Side-chain swaps in a minibinder against a SnoaL-like domain-containing protein

The target was a SnoaL-like domain-containing protein from Pseudomonadota.

Target sequence, possibly a single domain: MFRDRALESPMSNPAIAIPNLLYRYAQHIDAGEFTEAATLFQFGHIRLGPNQILTEPKDIEAMWRSMVRTYSDGTCRTRHLITNPIIELSEDESEASVSSSWTVIQQTESFPLAVVASGRYQDTVFLHQQRWWFREKAYLGIDLIGDMSADLVSRGAG

Starting binder sequence: MRLRRRKLSPEEKERELERFKEFMKNNLDRPEEYYEKVINSEDSSEEDIKAAKRIREVFLGFFENQYEEFKKRLDEQQ

Predicted starting complex, target first:
């Protein structure tokens, strides 16, 4: 069911609807809601590299479930910060390209709040049935990594 | 002040590459953990198991690509 009143502005203003799509993605991942996150891609795909594209919702969901640890409260204990979106609409406003930065911060019982990593997304989004959807989210790579050598950021302590 | 765009020494590049490899190693173990959880769960469907297997292999390729891209950026020095 995708009659989300927060995402379905009566005016369908792209300047609001497109950033909200990016933020909904981030909120779902942080909350461990991977099935919900995958539905944002039901008409598109995730690109991990030139020859690595995930199209099937089950594969996309499995990607997050295998990559992001879920803690006892059901969440990933992360905050995906999506910042600096630059949006370029097509002439008919039915598609857009969006470049943005991502930064993941995390706090667990074993370490204080820390920056895990940061990188960039290149997205293509499109309007379909009065809603915006991902056509492609390209993970452009991990540009910056946190200090993983100290006990402050122990990945093995799970 | 020419260190604002400074070229990394060979030793500095090696340290940064080792930091990146350790970061990736910590993340590569999760696809294996997830796969084991899926095959040991009574609730997993055959499709769930197949997806976990595919993703395990996809992540090997993804992290190899990320390492090469990171290395390339270090060599370009901005």
């Amino acid at each position: 069911m995708f009659r989300d009143r927060a995402l379905e502005s009566p005016m369908s203003n792209p300047a609001i609807a497109i950033p909200n799509l990016l933020y909904r993605y981030a909120q779902h991942i942080d909350a461990g809601e991977f099935t919900e996150a995958a539905t944002l891609f039901q008409f598109g795909h995730i690109r991990l590299g030139p020859n690595q594209i995930l199209t099937e919702p089950k594969d996309i969901e499995a990607m997050w479930r295998s990559m992001v640890r879920t803690y006892s409260d059901g969440t990933c204990r992360t905050r995906h910060l999506i910042t600096n979106p630059i949006i370029e609409l097509s002439e008919d406003e039915s598609e857009a390209s969006v470049s943005s930065s991502w930064t993941v911060i995390q706090q667990t019982e074993s370490f204080p709040l820390a920056v895990v990593a940061s990188g960039r997304y290149q997205d293509t989004v499109f309007l379909h049935q009065q809603r915006w959807w991902f056509r492609e989210k390209a993970y452009l790579g991990i540009d910056l990594i946190g200090d993983m050598s100290a006990d402050l950021v122990s990945r093995g302590a799970g | 002040m020419r260190l604002r765009r400074r070229k990394l020494s060979p030793e500095e590049k090696e340290r940064e590459l080792e930091r990146f490899k350790e970061f990736m190693k910590n993340n590569l173990d999760r696809p294996e953990e997830y796969y084991e959880k899926v095959i040991n769960s009574e609730d997993s469907s055959e499709e769930d198991i197949k997806a976990a297997k595919r993703i395990r292999e996809v992540f090997l390729g993804f992290f190899e690509n990320q390492y090469e891209e990171f290395k390339k950026r270090l060599d370009e020095q901005q």

All structures and binding changes were computed predictions, not laboratory measurements.

Design 1 introduced Gln66His and Arg73Ile into helix 2 of the starting binder, the initial reference. Gln66 had hydrogen-bonded to the backbone of target Ile142, and Arg73 had formed a salt bridge with target Asp143. Against the reference, predicted binding was judged worse. His66 bonded to target Gly141 instead, and Ile73 hardly reached Asp143. Either altered polar contact could have contributed.

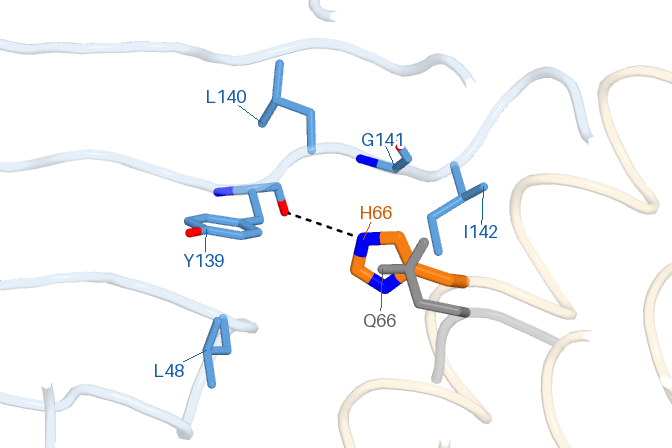
Gln66His near target Gly141 and Ile142, with the old side chain gray, the new one orange and target residues blue. The close-ups each come from a single predicted structure, whose polar contacts are dashed; the text counts only contacts that most of the models share.

Design 2 combined Arg30Tyr and Gly61Thr. Arg30, in helix 1, had sat near the like charges of target Arg69 and Arg155, while Gly61 had grazed target Gln52. Predicted binding held about steady. Tyr30 lay along target Ser66 to Arg69 and Thr61 met Gln52, but nonpolar contacts lost elsewhere may have offset these additions.

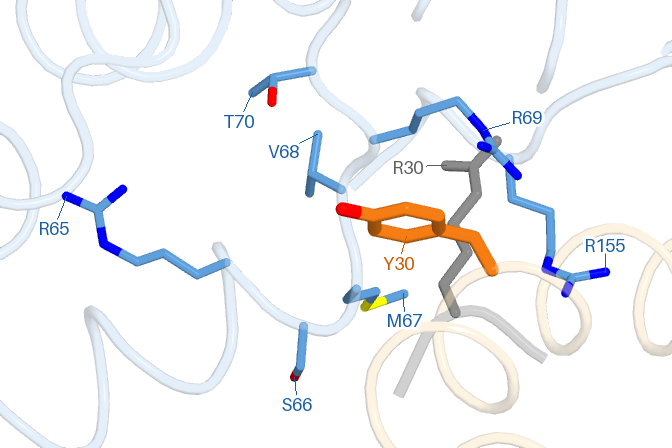
Arg30Tyr beside target Ser66, Met67, Val68 and Arg69.

Design 3 carried Phe20Trp and Asp48Tyr. Phe20 had rested on target Ile142 and Ile145, and Asp48 had paired with target Lys58. With these swaps, the binder was predicted to bind more loosely. Trp20 kept both isoleucine contacts, whereas Tyr48 found no lasting partner. The missing salt bridge or the bulkier ring at position 20 may have been responsible.

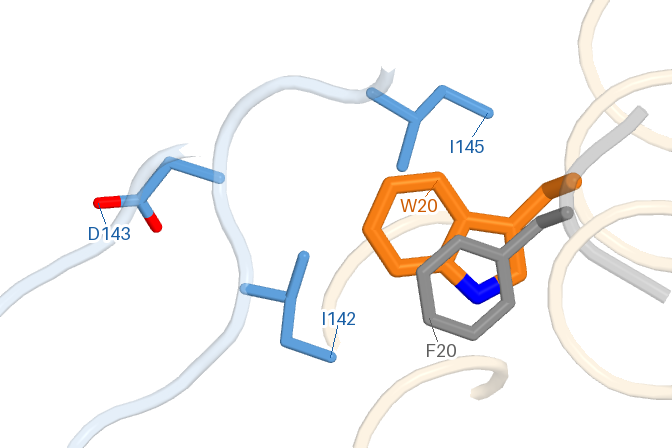
Phe20Trp beside target Ile142, Asp143 and Ile145.

Design 4 comprised Phe20Met, Tyr34Ile and Phe62Leu. On the target, Phe20 had touched Ile142 and Ile145, Tyr34 had covered Ala62, Arg65 and Ser66, and Phe62 had met Leu48. The swaps amounted to a large loss for predicted binding. Met20 and Leu62 kept those partners, but Ile34 reached only Ser66. The aromatic rings probably covered the surface more fully than their replacements.

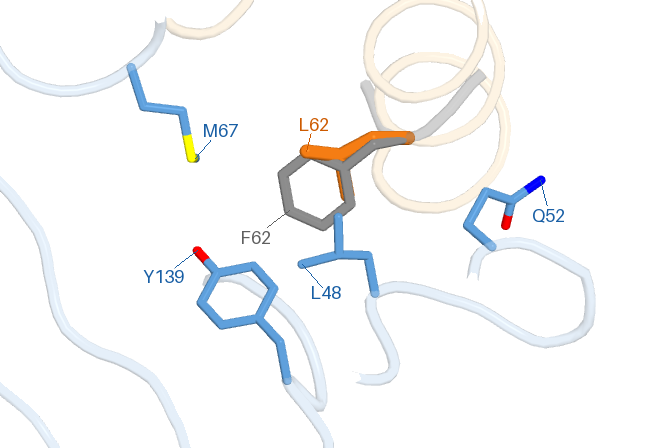
Phe62Leu among target Leu48, Gln52, Met67 and Tyr139.

Design 5 paired Phe63Leu with Gln66Arg. Phe63 had contacted target Met67, and Gln66 had lain against target Gly141 while bonding to Ile142. Computed binding was down relative to the reference. Leu63 made no stable contact, and Arg66 turned to the backbone of target Leu48, suggesting that leucine was too short and arginine too long for the original interactions.

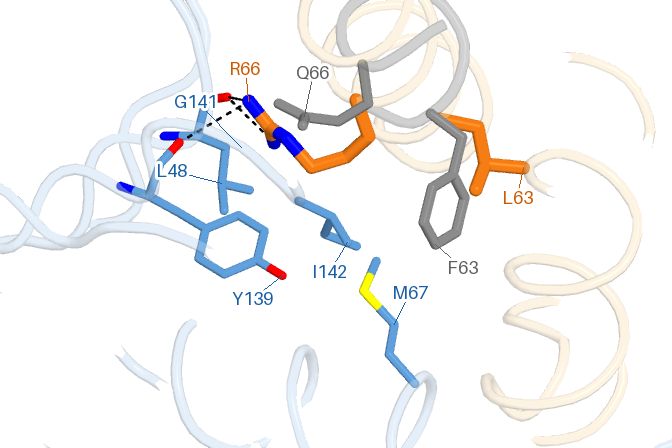
Gln66Arg and Phe63Leu with target Leu48, Met67, Gly141 and Ile142.

Design 6 made the swaps Phe20Tyr and Gln66Asn, at positions that had both touched target Ile142. Its predicted binding was judged roughly equivalent to that of the reference. Asn66 preserved the hydrogen bond to the Ile142 backbone, so the shorter amide appeared sufficient. Tyr20 exchanged nonpolar contact with Ile142 for a backbone hydrogen bond, without evident net benefit.

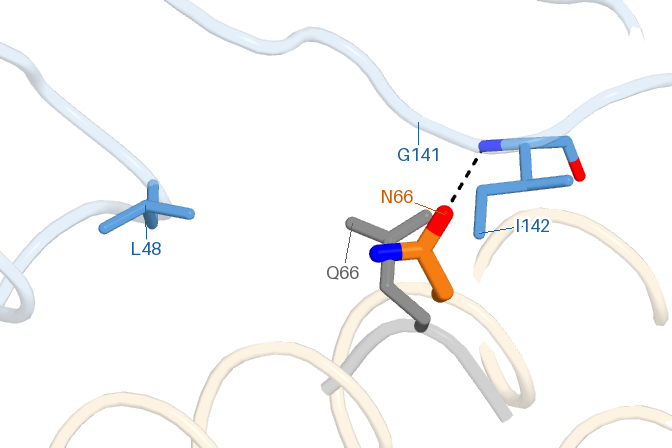
Gln66Asn beside target Leu48, Gly141 and Ile142.

Design 7 contained Phe23Val and Ile55Thr. Phe23 had nestled among target Ala117, Ile142, Ile145 and Met148, and Ile55 among target Leu54, Asp59, Ala62 and Met63. For this pair, modelled binding was lower. Val23 retained only Met148, and Thr55 only Ala62 and Met63. The smaller side chains probably left these largely hydrophobic patches underfilled, although their effects were not separated.

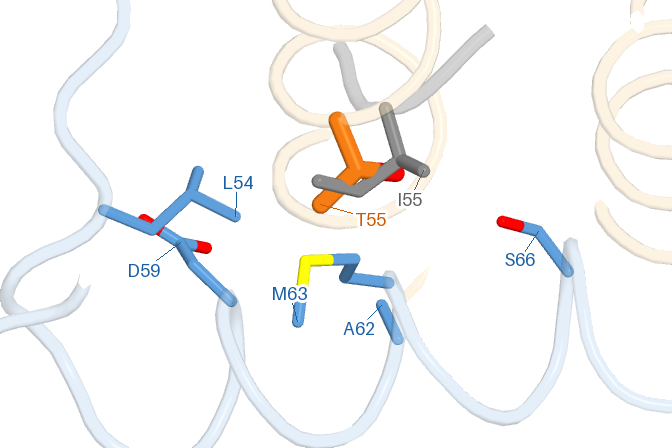
Ile55Thr among target Leu54, Asp59, Ala62 and Met63.

Design 8 introduced Ala51Phe and Arg54Glu. Ala51 had scarcely reached target Lys58, Asp59 and Ala62, and Arg54 had formed a salt bridge with Asp59. The resulting binder was expected to hold the target more loosely. Phe51 settled against Asp59 and Ala62, but Glu54 had no persistent contact. Replacing the aspartate's positive partner with another acid plausibly outweighed the added packing.

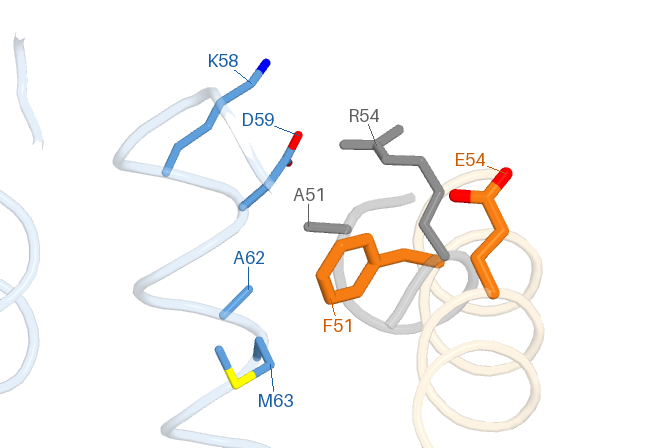
Ala51Phe and Arg54Glu near target Lys58, Asp59 and Ala62.

Design 9 combined Ala51Met, Phe62Tyr and Gln66Glu. Ala51 had skirted the target helix bearing Lys58, Phe62 had touched target Leu48, and Gln66 had bonded to target Ile142. The set proved about neutral for predicted binding. Met51 reached target Lys58, Asp59 and Ala62, while Tyr62 and Glu66 maintained their predecessors' contacts. Binder Arg73 lost its salt bridge, which was therefore perhaps dispensable or compensated for.

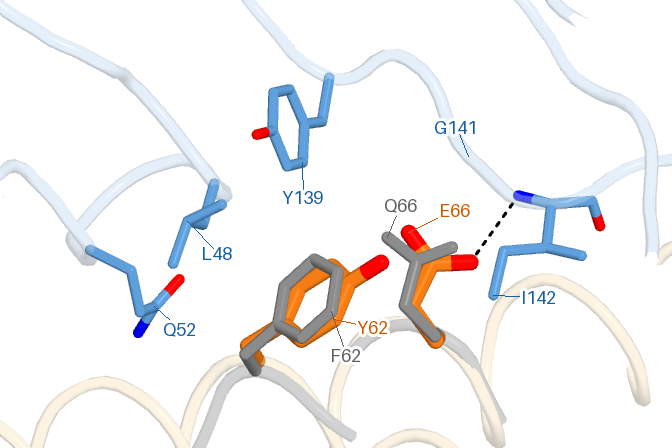
Phe62Tyr and Gln66Glu with target Leu48, Gly141 and Ile142.

Design 10 carried Leu3Ile, Arg4Phe and Ala51Ile. The loop residues Leu3 and Arg4 had made no sustained target contact, and Ala51 had only brushed target Lys58, Asp59 and Ala62. Predicted binding was up, and this design became the reference. Ile51 leaned on Lys58, while the loop residues remained unengaged. Elsewhere, binder Glu47 paired with Lys58, and binder Pro31 and Phe62 gained target Met67 and Ile142, respectively, although Phe23 lost target Met148. Ile51 was the likeliest contributor, since it could pack along the lysine's hydrocarbon stem, but it was not tested alone.

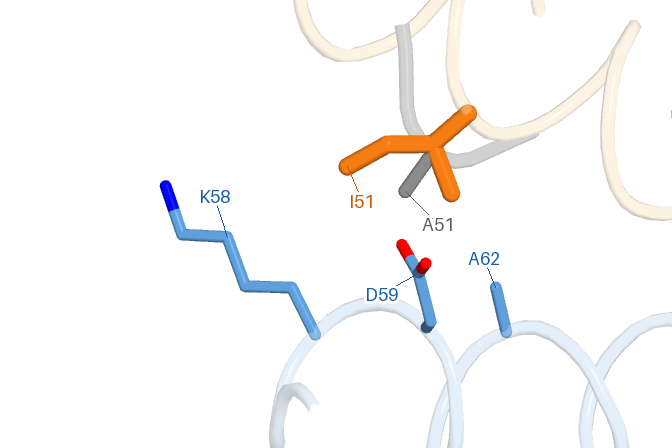
Ala51Ile beside target Lys58, Asp59 and Ala62.

Design 11 added Asn26Met and Phe59Leu. In the new reference, Asn26 had touched target Met148, and Phe59 had contacted target Met63 and Met67. Predicted binding was judged better, and this design became the reference in turn. Both new residues kept those partners. Binder Phe23 regained Met148 and Ile51 reached target Asp59, while Glu33 lost its salt bridge to target Arg69. Methionine may have suited the nonpolar Met148 better than an amide did, or the smaller leucine may have let the helices settle differently.

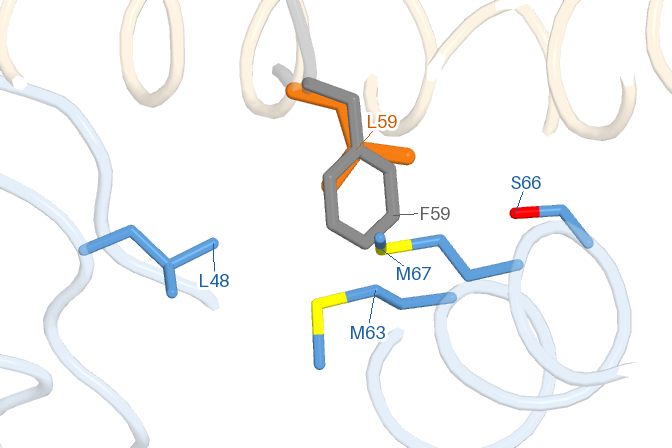
Phe59Leu among target Leu48, Met63, Ser66 and Met67.

Design 12 comprised Phe20Met, Arg30Ile and Gln66His. On the target, Phe20 had touched Ile145, Arg30 had lain against Arg69, and Gln66 had engaged Gly141 and Ile142. For this combination, computed binding was much lower. Ile30 shifted to target Val68, while Met20 and His66 preserved the earlier interactions. Binder Pro31, Ile51 and Val58 lost some packing, but the contacts did not clearly explain so large a drop.

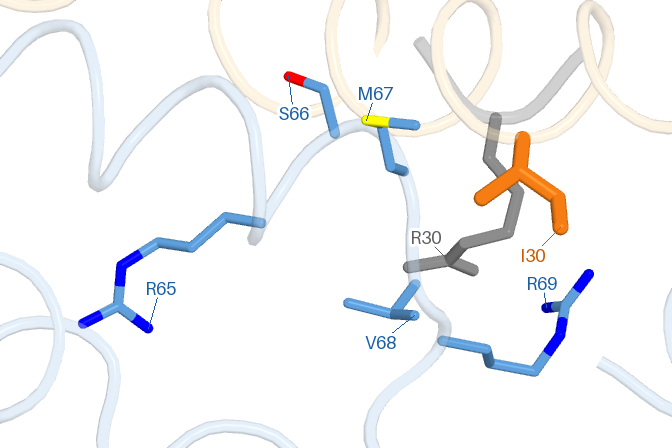
Arg30Ile near target Met67, Val68 and Arg69.

Design 13 introduced Arg19Lys, Phe23Leu and Arg30Gln. Arg19 had hydrogen-bonded to the target backbone at Ile145 and Gly146, Phe23 had occupied the patch around target Ala117, and Arg30 had adjoined target Arg69. With these swaps, the binder was predicted to bind far more loosely. Lys19 lost the Gly146 bond, Leu23 lost target Ala117 and Met148, and Gln30 stayed on Arg69. Lysine probably could not span the backbone as arginine's branched head had, nor leucine fill the ring's space.

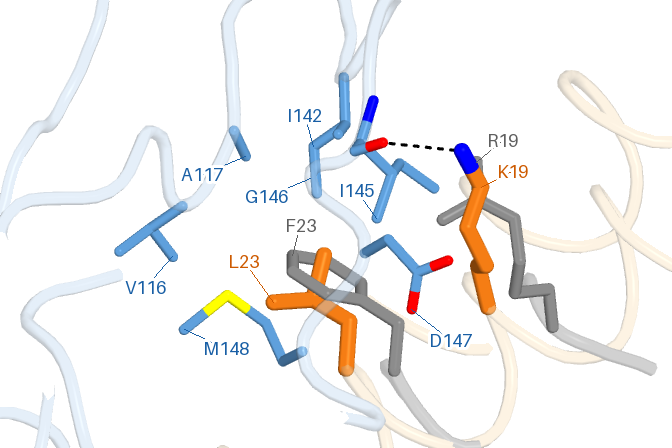
Phe23Leu and Arg19Lys with target Ala117, Ile145, Gly146 and Met148.

Design 14 paired Glu18Lys with Gln66Asn. Glu18 had lacked a regular target partner, and Gln66 had contacted target Gly141 and Ile142. The pair made little difference to predicted binding. Lys18 remained unengaged, and Asn66 reproduced the glutamine's packing and backbone hydrogen bond, again suggesting that either amide served.

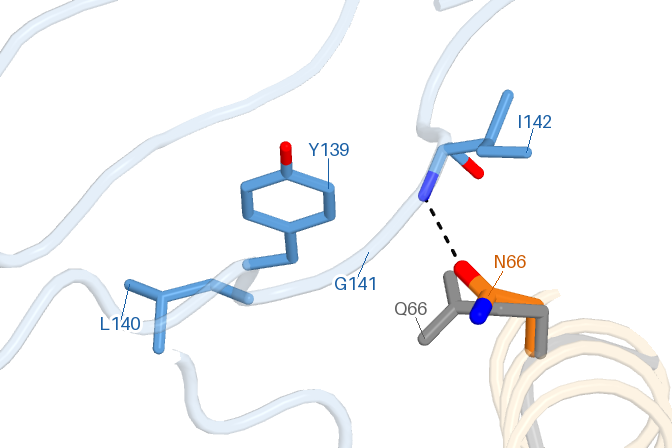
Gln66Asn alongside target Tyr139, Leu140, Gly141 and Ile142.

Design 15 combined Arg30Lys, Ile55Phe and Phe62Leu. On the target, Arg30 had met Arg69, Ile55 had fitted among Leu54, Asp59, Ala62 and Met63, and Phe62 had covered Leu48, Tyr139 and Ile142. Modelled binding was sharply down from the reference. The binder could not be placed reliably, so new contacts could not be read. Crowding at position 55 and removal of the ring at 62 were possible causes.

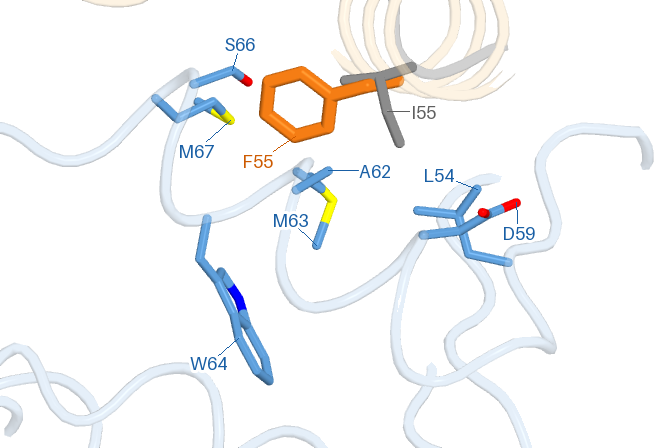
Ile55Phe, overlaid on the reference pose, with target Leu54, Asp59, Ala62 and Met63.

Design 16 carried Met26Tyr, Asn27Met and Arg54Tyr. Met26 had touched target Met148, Asn27 had grazed target Met67, and Arg54 had paired with target Asp59. Predicted binding was judged comparable to the reference. Tyr26 added target Leu152 and a hydrogen bond to Asp151, Met27 stayed marginal, and Tyr54 lay on target Leu54 and Asp59. Loss of the Asp59 salt bridge and of binder Arg19's hydrogen bonds may have cancelled these gains.

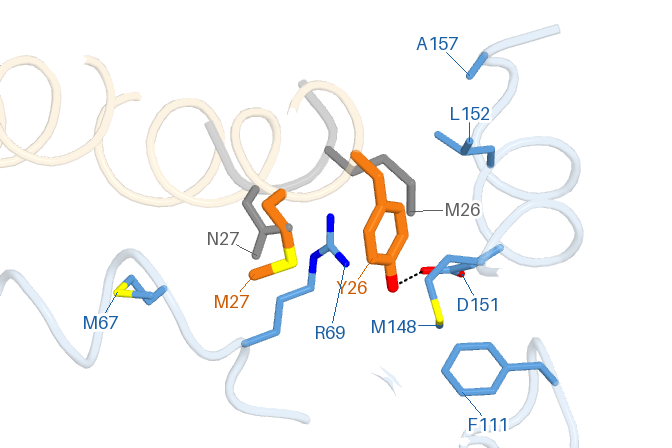
Met26Tyr and Asn27Met near target Met67, Met148, Asp151 and Leu152.

Design 17 contained Glu22Val, Arg30Gln and Phe62Ile. On the target, Glu22 had hardly reached Met148, Arg30 had contacted Arg69, and Phe62 had spanned Leu48, Tyr139 and Ile142. Predicted binding was far lower. Val22 met Met148 and Gln30 spread over target Met67 to Arg69, but Ile62 touched only target Leu48 and Gln52. The missing ring was a plausible cause, given the earlier designs containing Phe62Leu.

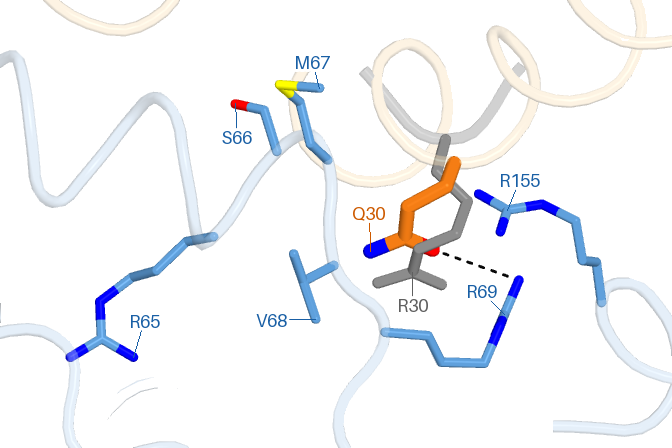
Arg30Gln beside target Met67, Val68 and Arg69.

Design 18 comprised Phe23Leu, Ile55Asn and Phe62Ile. The original residues had covered the hydrophobic patches around target Ala117, Met63 and Leu48, respectively. Once they were swapped, the binder was expected to bind much more loosely. No dependable arrangement of the complex emerged, leaving the contacts unknown. Removing both rings while making position 55 polar probably stripped away too much nonpolar surface.

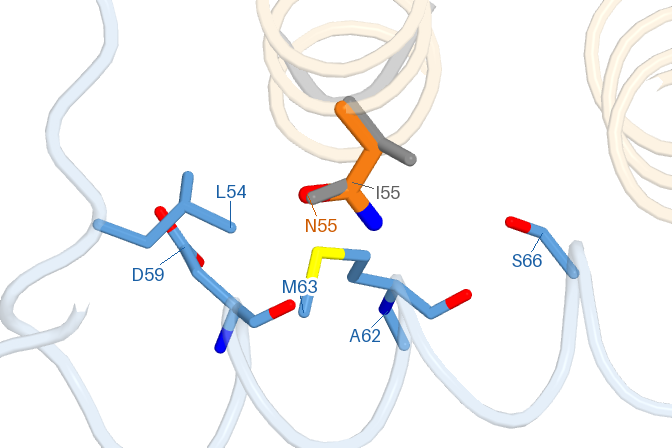
Ile55Asn, superimposed on the reference pose, with target Leu54, Asp59, Ala62 and Met63.

Design 19 introduced Glu22Met and Phe62Tyr. Glu22 had lain at the fringe of target Met148, and Phe62 against target Leu48, Tyr139 and Ile142. The swaps were essentially neutral for predicted binding. Met22 contacted Met148, and Tyr62 kept Leu48 and Tyr139 but not Ile142, consistent with either aromatic ring being acceptable there.

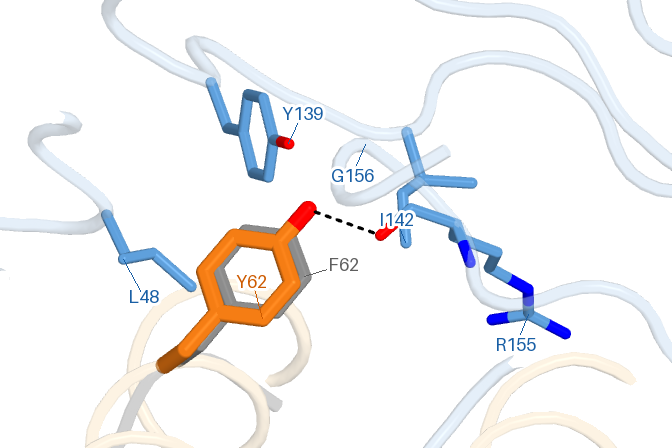
Phe62Tyr among target Leu48, Tyr139 and Ile142.

The best design overall was design 11, which carried Leu3Ile, Arg4Phe, Asn26Met, Ala51Ile and Phe59Leu. Its interface was modelled with confidence, and its predicted binding was far better than that of the starting binder.

Final binder sequence: MRIFRRKLSPEEKERELERFKEFMKMNLDRPEEYYEKVINSEDSSEEDIKIAKRIREVLLGFFENQYEEFKKRLDEQQ

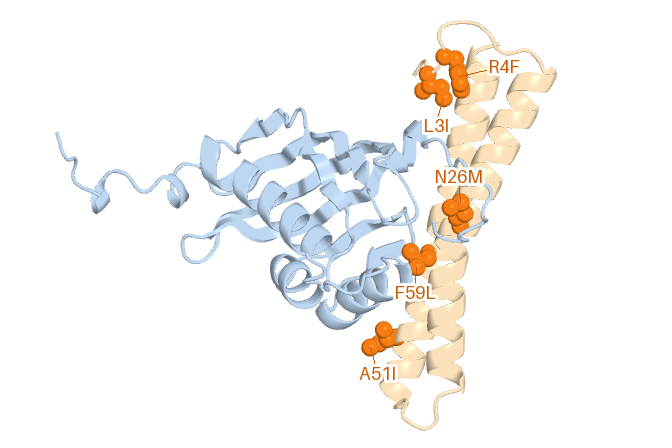
The final complex, with the target pale blue, the binder pale orange and side chains differing from the start as orange spheres.

Taken together, the predictions favored a hydrophobic binder face supported by hydrogen bonds to the target backbone, although swaps always came in groups and individual preferences remained inferences. On helix 1, they favored Arg19 for the backbone of target Ile145 and Gly146, phenylalanine or tyrosine at position 20, Phe23 for the patch around target Ala117, and a nonpolar residue such as Met26 against target Met148.

On helix 2, they favored Ile51 against target Lys58, Ile55 and Leu59 around target Met63, phenylalanine or tyrosine at position 62 over target Leu48, and retention of Phe63 near target Met67. Glutamine, asparagine and glutamate were all tolerated at position 66, bonding to the backbone of target Ile142. The predictions disfavored designs that removed the binder's rings at 20, 23, 34, 62 or 63, made 55 polar or bulkier, put an acid at 54 facing target Asp59, or placed histidine or arginine at 66. No design that removed the positive charge at binder position 30 improved predicted binding, despite the nearby target Arg69.